# Side-chain changes in a nanobody against antibiotic biosynthesis monooxygenase

The target is antibiotic biosynthesis monooxygenase from a Nitrospinota bacterium.

Target sequence: MYIVMNRFQVAEGREGEFEEIWRTRDSYLKEVDGFREFNLLRGEGGDFISHTIWESKSAFEGWVGSDAFHKAHSRASETPPDIFAGPAKVSMYDVLMTQTK

Starting nanobody sequence: EVQLQASGGGLVQPGGSLRLSCAASGIDLDDYLNSWYRQAPGKQREVVATITLNGRPYYQDSVEGRFTISRDMAKNTVYLQMNSLKPEDTAVYFCNALNYSTIPVPYWGQGTQVTVSS

Predicted structure:
Amino acid sequence: MYIVMNRFQVAEGREGEFEEIWRTRDSYLKEVDGFREFNLLRGEGGDFISHTIWESKSAFEGWVGSDAFHKAHSRASETPPDIFAGPAKVSMYDVLMTQTK
Amino acid sequence: EVQLQASGGGLVQPGGSLRLSCAASGIDLDDYLNSWYRQAPGKQREVVATITLNGRPYYQDSVEGRFTISRDMAKNTVYLQMNSLKPEDTAVYFCNALNYSTIPVPYWGQGTQVTVSS
């Protein structure tokens, strides 16, 4: 399994607005081959992470290269840019071990 | 502040070539997926080419074999080499930097006009 995270820095006082964007949008990820799970994580001080789990690195890369991904990302005005205090950072990991209850 | 500056557009004859540049400040482009988009009059903006973090390129079918996307990480710049240009390539071209989010949070550059006519 492969995990991709985007870490966001949300401006002070804009956290609720950021959360509402995710709550109200259709991600279309449920239709993507090899997608497993999405979590939106809230930390302290405007720290947020969009956390995705993929069956493989190839599944994630297949999505990034797809027309569906690029059509979704072609819309410049959907998220107000002043909601962010700084640039997002991406991080990606192979899952070495999983334990469940 | 994040800024993307697209340049290199112009008027060119059919069959000609242009090289577009997109220089970034305020972000490190190698933390992002970088794309070129174009918008012709009366049409929706469409993706033309994308380069991933690993340097893997993707192209719209109509430009594959004619256009090449590349990056110079030392200059924090992404390029689009456009060869064998056709009148249907006439558009305003835009660069962006995308996160790998399920909801797009793009940084967009200003557009540069490309006109292909005899």
């Amino acid at each position: 399994m492969y995990i991709v995270m985007n870490r966001f820095q949300v401006a002070e006082g804009r956290e609720g607005e950021f959360e509402e964007i995710w709550r109200t949008r259709d991600s279309y990820l449920k239709e993507v081959d090899g997608f497993r799970e999405f979590n939106l994580l809230r930390g302290e001080g405007g720290d947020f992470i969009s956390h995705t789990i993929w069956e493989s690195k190839s599944a994630f890369e297949g999505w990034v290269g797809s027309d569906a991904f690029h059509k979704a990302h072609s819309r410049a005005s959907e998220t107000p840019p002043d909601i962010f205090a700084g640039p997002a950072k991406v991080s990606m990991y192979d899952v070495l071990m999983t334990q469940t209850k | 502040e994040v800024q993307l500056q697209a340049s290199g557009g112009g008027l060119v004859q059919p069959g000609g070539s242009l090289r577009l540049s997109c220089a970034a400040s305020g972000i490190d482009l190698d933390d992002y997926l970088n794309s070129w988009y174009r918008q012709a009059p009366g049409k929706q903006r469409e993706v033309v080419a994308t380069i991933t973090l690993n340097g893997r390129p993707y192209y719209q079918d109509s430009v594959e074999g004619r256009f090449t996307i590349s990056r110079d990480m030392a200059k924090n710049t992404v390029y689009l080499q456009m060869n064998s240009l056709k009148p249907e390539d006439t558009a305003v071209y835009f660069c962006n930097a995308l996160n790998y989010s399920t909801i797009p949070v793009p940084y967009w550059g200003q557009g540069t006009q490309v006109t292909v006519s005899s």

Every structure and outcome below is a computed prediction, and none has been checked by measurement.

## The middle of CDR3

In this model, Ile103Phe appears to leave the binder much better at binding the target. Ile103 lies against the target's Ile21, Trp22 and Arg25. The phenyl ring keeps Ile21 and Trp22 and reaches Phe8, Phe18, Thr79 and Phe84, while its backbone hydrogen-bonds to target His73. Next door, binder Thr102 picks up Arg25 and Trp63 of the target. The likely explanation is that a ring fills this aromatic pocket more completely than isoleucine does. Phe103 goes into the working design.

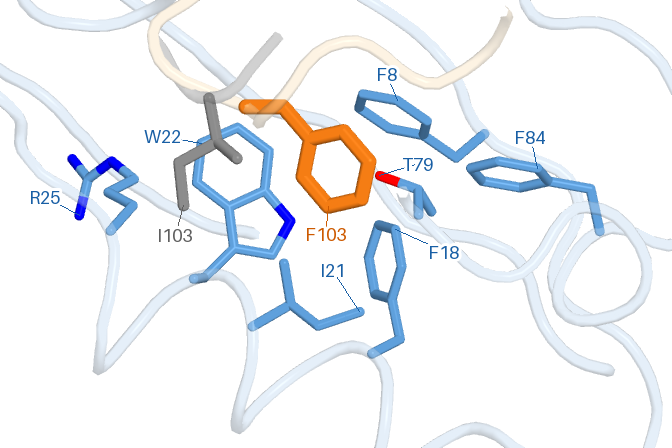
Ile103Phe among target Phe8, Phe18, Ile21, Trp22 and Phe84, with the old side chain gray, the new one orange and target residues blue. Throughout, dashed lines are the polar contacts of just the one model drawn; a bond that most other predictions lack is treated as absent in the text.

The way I see it, Asn99Glu is a large loss for predicted binding. Asn99 rests against the target's Asn6 and Phe8, but with glutamate the binder cannot be placed reliably, so there are no new contacts to read. My guess is that a longer, charged side chain is costly to bury beside the aromatic pocket. Asn99 stays.

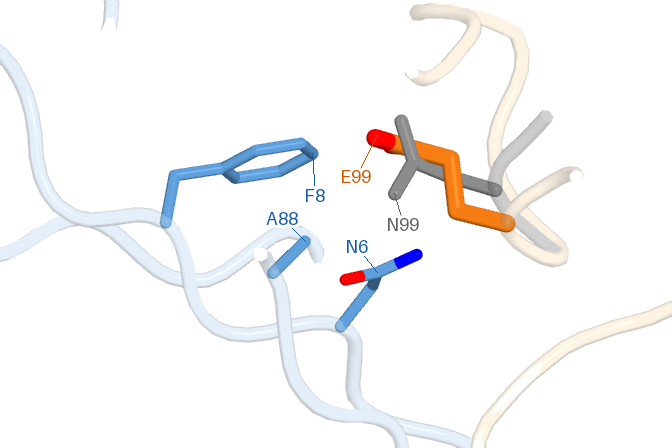
Asn99Glu with target Asn6, Phe8 and Ala88.

Note on Thr102Tyr: modelled binding goes down sharply. Thr102 hydrogen-bonds to target Arg25 and fits against Ser27, Leu29 and Trp63. The tyrosine version yields no trustworthy bound structure. A site that suits a small polar residue may simply lack room for a phenol ring, and the working design keeps threonine.

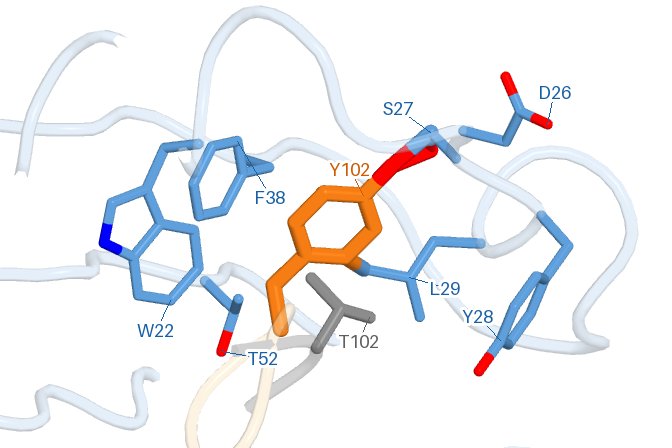
Thr102Tyr with target Trp22, Ser27, Leu29 and Phe38.

The computed verdict on Tyr100Phe is greatly reduced binding. Tyr100 sits against the target's Phe60, Val90 and Met92, and its backbone hydrogen-bonds to target Asn6. Removing just the hydroxyl leaves the binding geometry uncertain. The contacts don't explain this, since phenylalanine could in principle make them all. Tyr100 is retained.

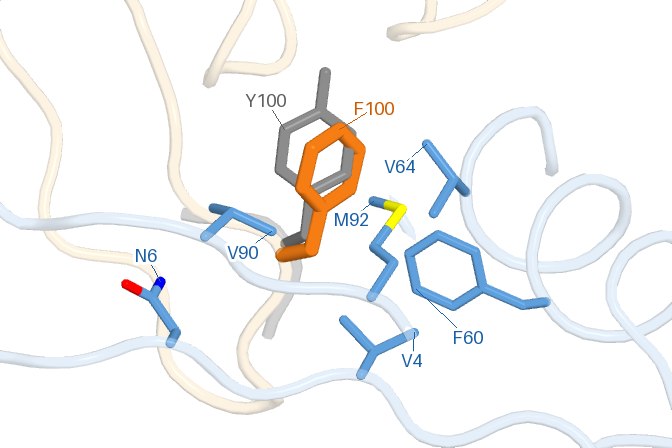
Tyr100Phe with target Asn6, Phe60, Val64, Val90 and Met92.

## Along the target's helices

With Leu33Val in place, predicted binding rises. This CDR1 residue meets the target's Val64 and Phe69 both before and after. The differences turn up elsewhere: binder Thr52 reaches target Val64, binder Thr102 reaches target Ala72, and the backbone of binder Asn99 hydrogen-bonds to target His73. The shorter side chain may let its neighbours settle closer while still covering the hydrophobic patch. Val33 joins Phe103 in the working design.

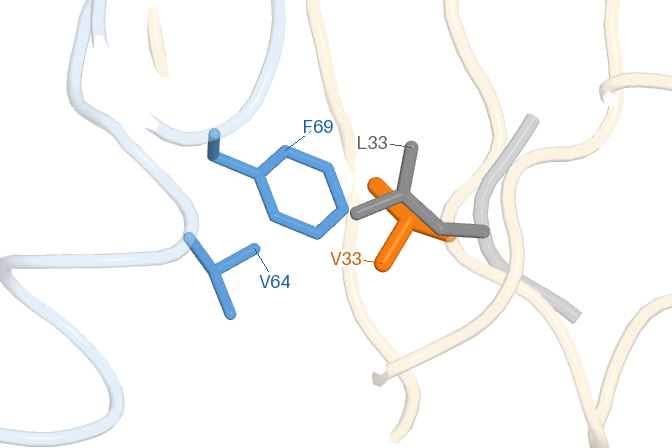
Leu33Val beside target Val64 and Phe69.

In this model, Tyr58Trp appears to leave the binder about as good at binding as before. In CDR2, Tyr58 hydrogen-bonds to the backbone of target Glu61 and lies over Gly65, whereas tryptophan makes no lasting contact. Binder Asn99 gains a hydrogen bond to target His73 as Phe103 loses its own, and binder Ser101 meets target Asn6. These shifts may balance out, or the tyrosine's bond may be worth little. Tyr58 stays.

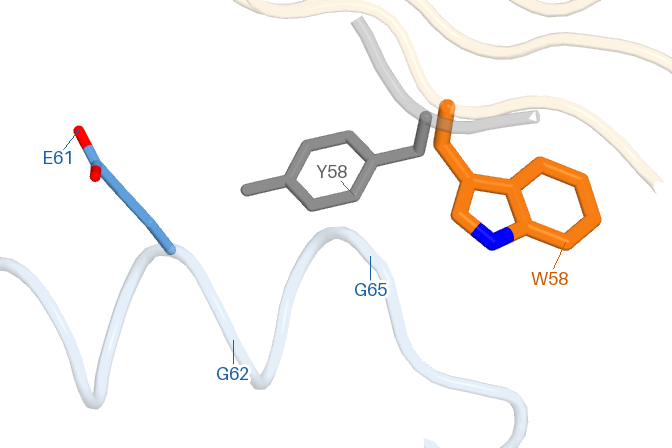
Tyr58Trp with target Glu61, Gly62 and Gly65.

As I read the prediction, Leu98Tyr is a major loss for binding. Near the start of CDR3, either side chain contacts the target's Phe69 and His73. The variant even adds contacts, from binder Ile27 to target Pro87 and from binder Ser101 to target Asn6, so the contacts don't account for the drop. A bulkier, more polar residue may fit awkwardly here. Leucine is kept.

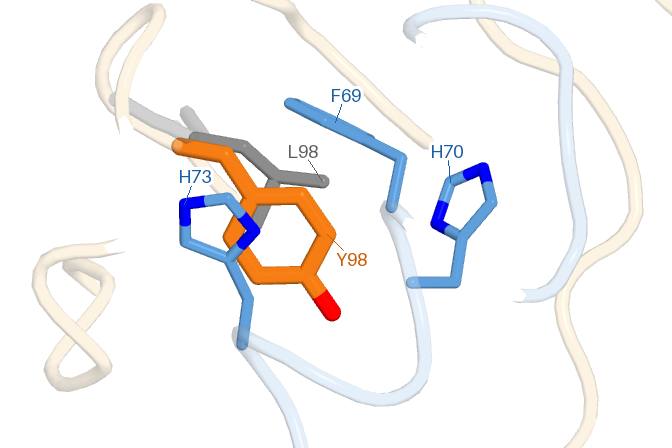
Leu98Tyr with target Phe69, His70 and His73.

Note on Tyr100Trp: predicted binding goes down a long way. The indole keeps the target's Phe60 and Val90 and spreads onto Val4, Met5, Asn6, Thr52 and Trp63, but gives up Val64, Met92 and the backbone hydrogen bond to Asn6. Although CDR2 gains some contact, binder Thr102 leaves target Ser27 and Leu29, and binder Phe103 loses its bond to target His73. I infer that the larger ring displaces the loop. Since phenylalanine also fares badly, both the size and the hydroxyl of Tyr100 seem to matter, and it remains.

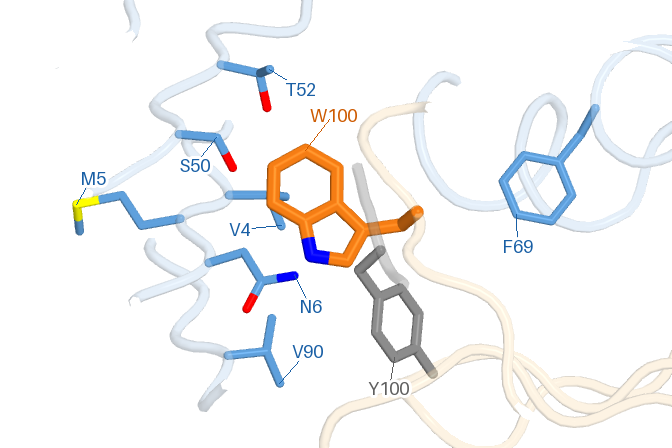
Tyr100Trp with target Val4, Met5, Asn6, Thr52 and Val90.

## The CDR1 and CDR2 side

The model's verdict on Leu53Arg is greatly improved binding. Leu53, in CDR2, only grazes the target's Val90 and Met92. Arginine lies against both and hydrogen-bonds to the Val90 backbone. It probably suits this strand because its long aliphatic stem can cover hydrophobic side chains while its tip donates to a backbone carbonyl, with no salt bridge involved. The working design now carries Arg53 as well.

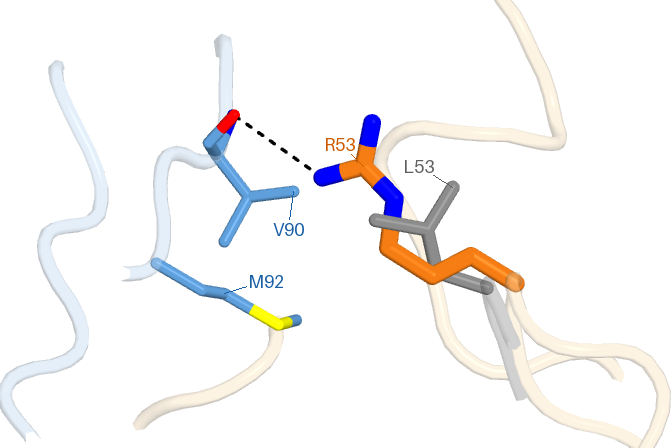
Leu53Arg beside target Val90 and Met92.

With Tyr32Thr in place, computed binding falls steeply. Tyr32 reaches from CDR1 to hydrogen-bond with the backbone of target Ala88. Threonine has no consistent contact with the target, and the backbone bond from binder Asn99 to target His73 also disappears. Threonine has a hydroxyl too, but presumably holds it too close to the main chain to span the gap. Tyr32 stays.

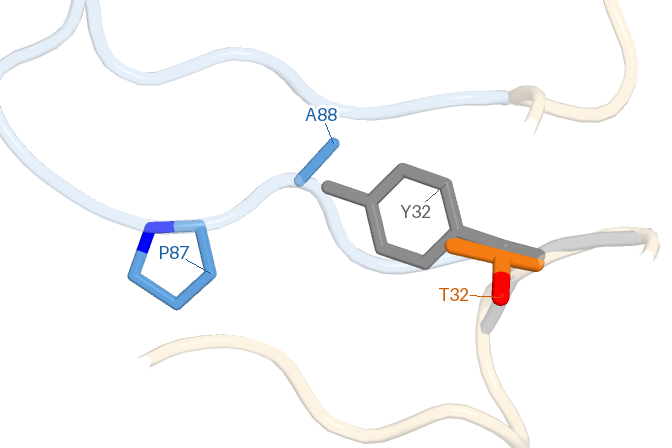
Tyr32Thr with target Pro87 and Ala88.

In this model, Tyr58Asn appears to leave the binder worse at binding the target. Asparagine drops the bond to the backbone of target Glu61 and only brushes Gly65, while binder Thr50 loses its hydrogen bond to target His70. Tryptophan also gives up the Glu61 bond and is tolerated, so that bond alone is a poor explanation. Aromatic bulk here may instead support the surrounding binder surface. The change is not kept.

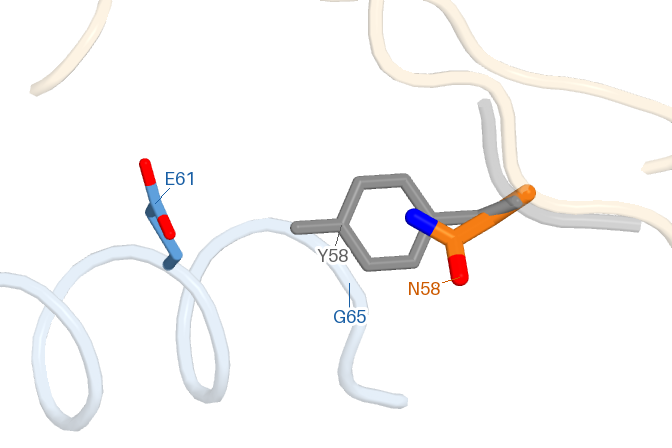
Tyr58Asn with target Glu61 and Gly65.

The way I see it, Asn54Thr is a non-event for predicted binding. Asn54 in CDR2 hydrogen-bonds to target Glu61, which threonine hardly reaches. That bond seems to add little, as is common when water can satisfy the same polar groups. The working design keeps Asn54.

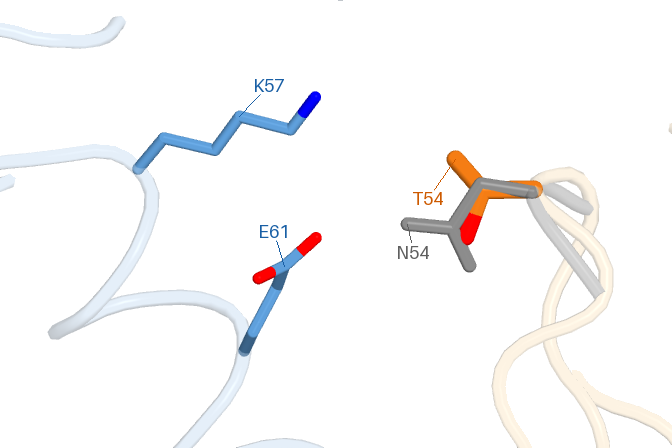
Asn54Thr with target Lys57 and Glu61.

Note on Tyr32Trp: modelled binding goes down. Tryptophan only skims target Ala88 and does not reproduce the tyrosine's hydrogen bond to its backbone. The penalty is smaller than with threonine, which suggests that a ring does part of the job and a well-placed hydroxyl adds to it. Tyr32 again remains.

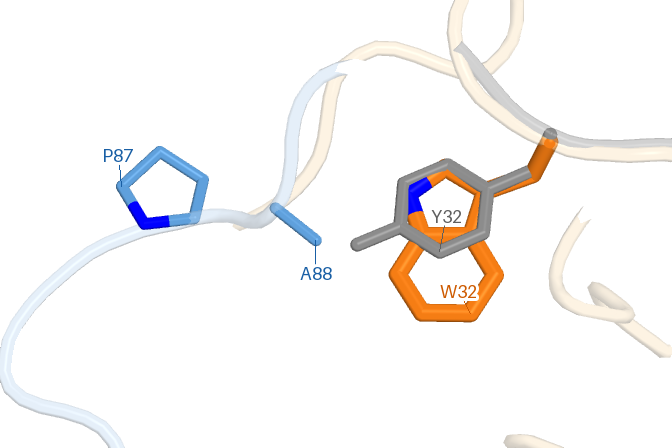
Tyr32Trp with target Pro87 and Ala88.

## CDR3 and the flanks of CDR1

The predicted verdict on Pro104Val is reduced binding. Pro104 in CDR3 nestles against the target's Ile21, Arg25 and Arg75, with a main-chain hydrogen bond to the Arg75 backbone. Valine trades all that for target Phe84. Some contacts appear elsewhere, including a bond from binder Asn99 to target Asn6, but binder Tyr100 and Thr102 lose their bonds to target Asn6 and Arg25, respectively. Proline's rigidity probably holds the loop in shape for its neighbours, and it stays.

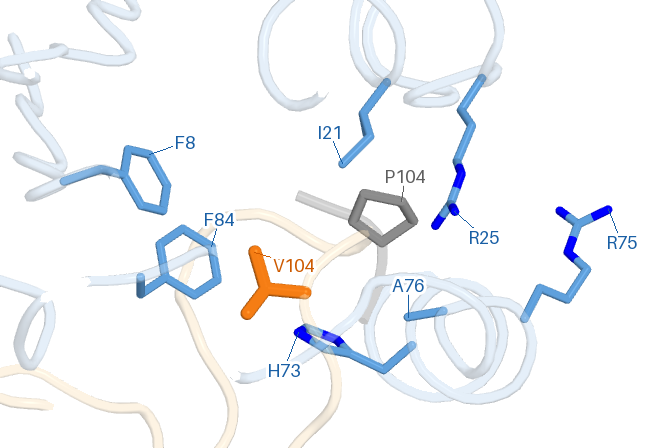
Pro104Val with target Ile21, Arg25, Arg75 and Phe84.

With Ser35Glu in place, binding is expected to fall. Ser35, at the end of CDR1, has only marginal contact with target His70. Glutamate lies against that histidine and hydrogen-bonds to it, but binder Tyr37 and Thr50 both lose their own bonds to it. The new partner seems to displace established ones, perhaps with an added cost for burying a charge. Serine is kept.

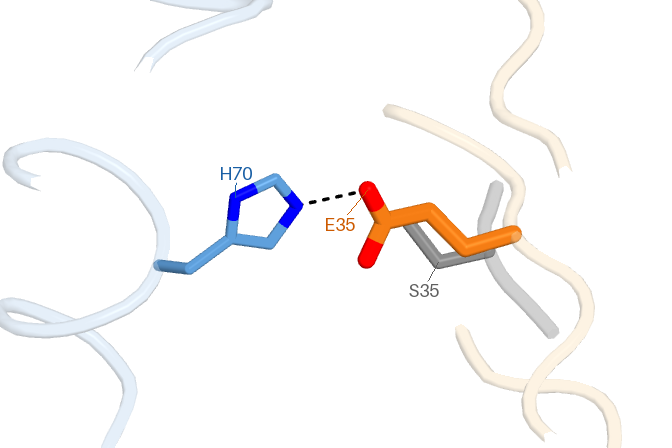
Ser35Glu beside target His70.

In this model, Thr102Gly appears to make the nanobody a weaker binder. Threonine's hydrogen bond to target Arg25 and its close fit are gone, leaving faint contact with the target's Arg25, Trp63, Ala72 and His73. Binder Ser101 loses its backbone bond to His73, although binder Tyr100 gains one to Trp63. Taken with the tyrosine trial, this points to a small space that is best filled without crowding, and glycine may also loosen the loop. Thr102 stays.

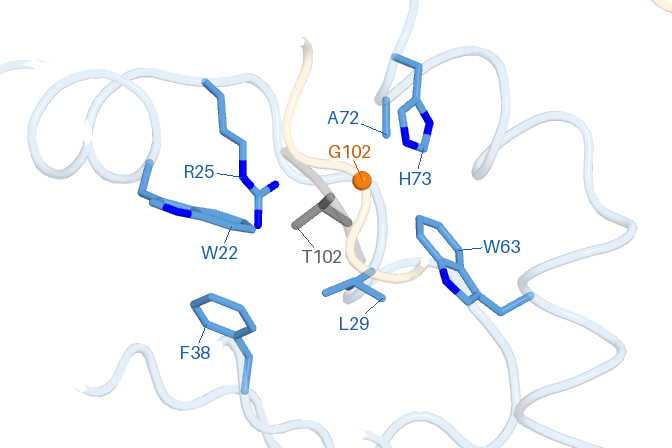
Thr102Gly with target Arg25, Leu29, Trp63, Ala72 and His73.

As I read the model, Pro106Trp is a large loss for binding. Pro106, late in CDR3, rests on target His73. Tryptophan keeps that contact, extends over the target's Arg75, Ala76 and Ser77, and hydrogen-bonds to the Arg75 backbone, while binder Thr102 slips off target Ser27. These contacts hardly explain so big a drop. I suspect that losing proline's restraint on the loop costs more than the extra surface returns. The change is dropped.

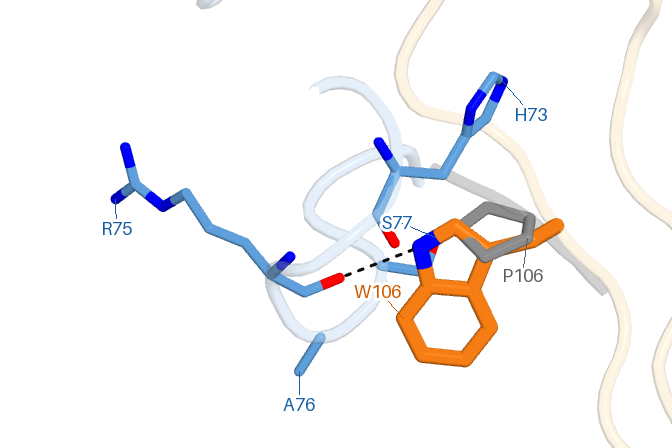
Pro106Trp with target His73, Arg75, Ala76 and Ser77.

Note on Asp30Val: predicted binding goes down. Either residue at this CDR1 position makes only glancing contact with target Val90, and the variant adds a salt bridge from binder Asp28 to target Lys89. The contacts offer no reason for the loss, though aspartate may suit the loop's shape or its exposure to water better. Asp30 remains.

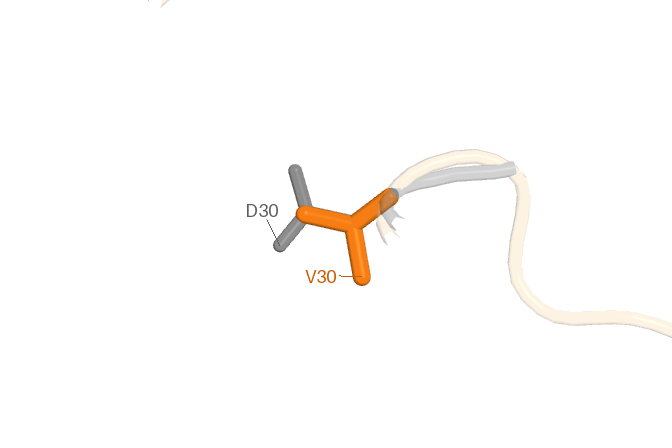
Asp30Val, with no target residue close enough to be drawn.

## The interface as a whole

The best design is Leu33Val + Leu53Arg + Ile103Phe. It is predicted to bind far better than the starting nanobody, and its interface is modelled with confidence.

Final sequence: EVQLQASGGGLVQPGGSLRLSCAASGIDLDDYVNSWYRQAPGKQREVVATITRNGRPYYQDSVEGRFTISRDMAKNTVYLQMNSLKPEDTAVYFCNALNYSTFPVPYWGQGTQVTVSS

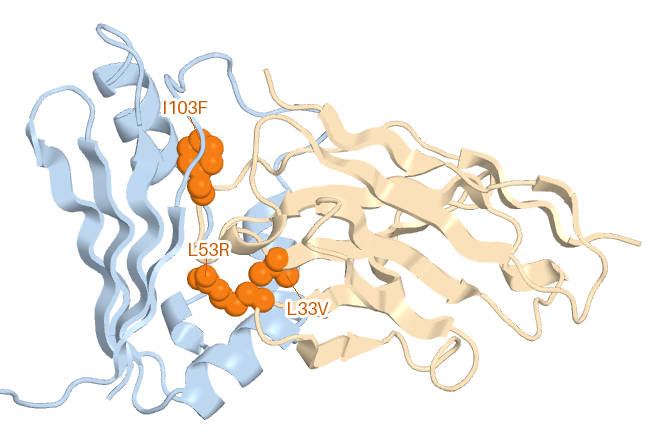
The whole final complex, with the target pale blue, the binder pale orange, and the side chains of Val33, Arg53 and Phe103 as orange spheres.

The predictions favor a binder whose CDR3 carries much of the interface. That means Phe103 in the target's aromatic pocket around Phe8, Phe18, Trp22 and Phe84, and tyrosine specifically at binder position 100, against target Phe60, Val64, Val90 and Met92. Around these rings they favor leucine at 98, neutral asparagine at 99, small polar threonine at 102, and prolines at 104 and 106.

Outside CDR3, they favor side chains long enough to hydrogen-bond to the target's backbone, as binder Arg53 does at Val90 and binder Tyr32 at Ala88. Binder position 33 does best with a compact hydrophobic residue, 58 with an aromatic one and 30 with aspartate, while 54 accepts asparagine or threonine.

What the predictions discourage is extra bulk in CDR3 at 98, 100, 102 or 106, removal of the side chain at 102, replacement of either proline, and glutamate at 99 or 35. Added contact is no guarantee of better predicted binding, so check what a new side chain displaces as well as what it touches.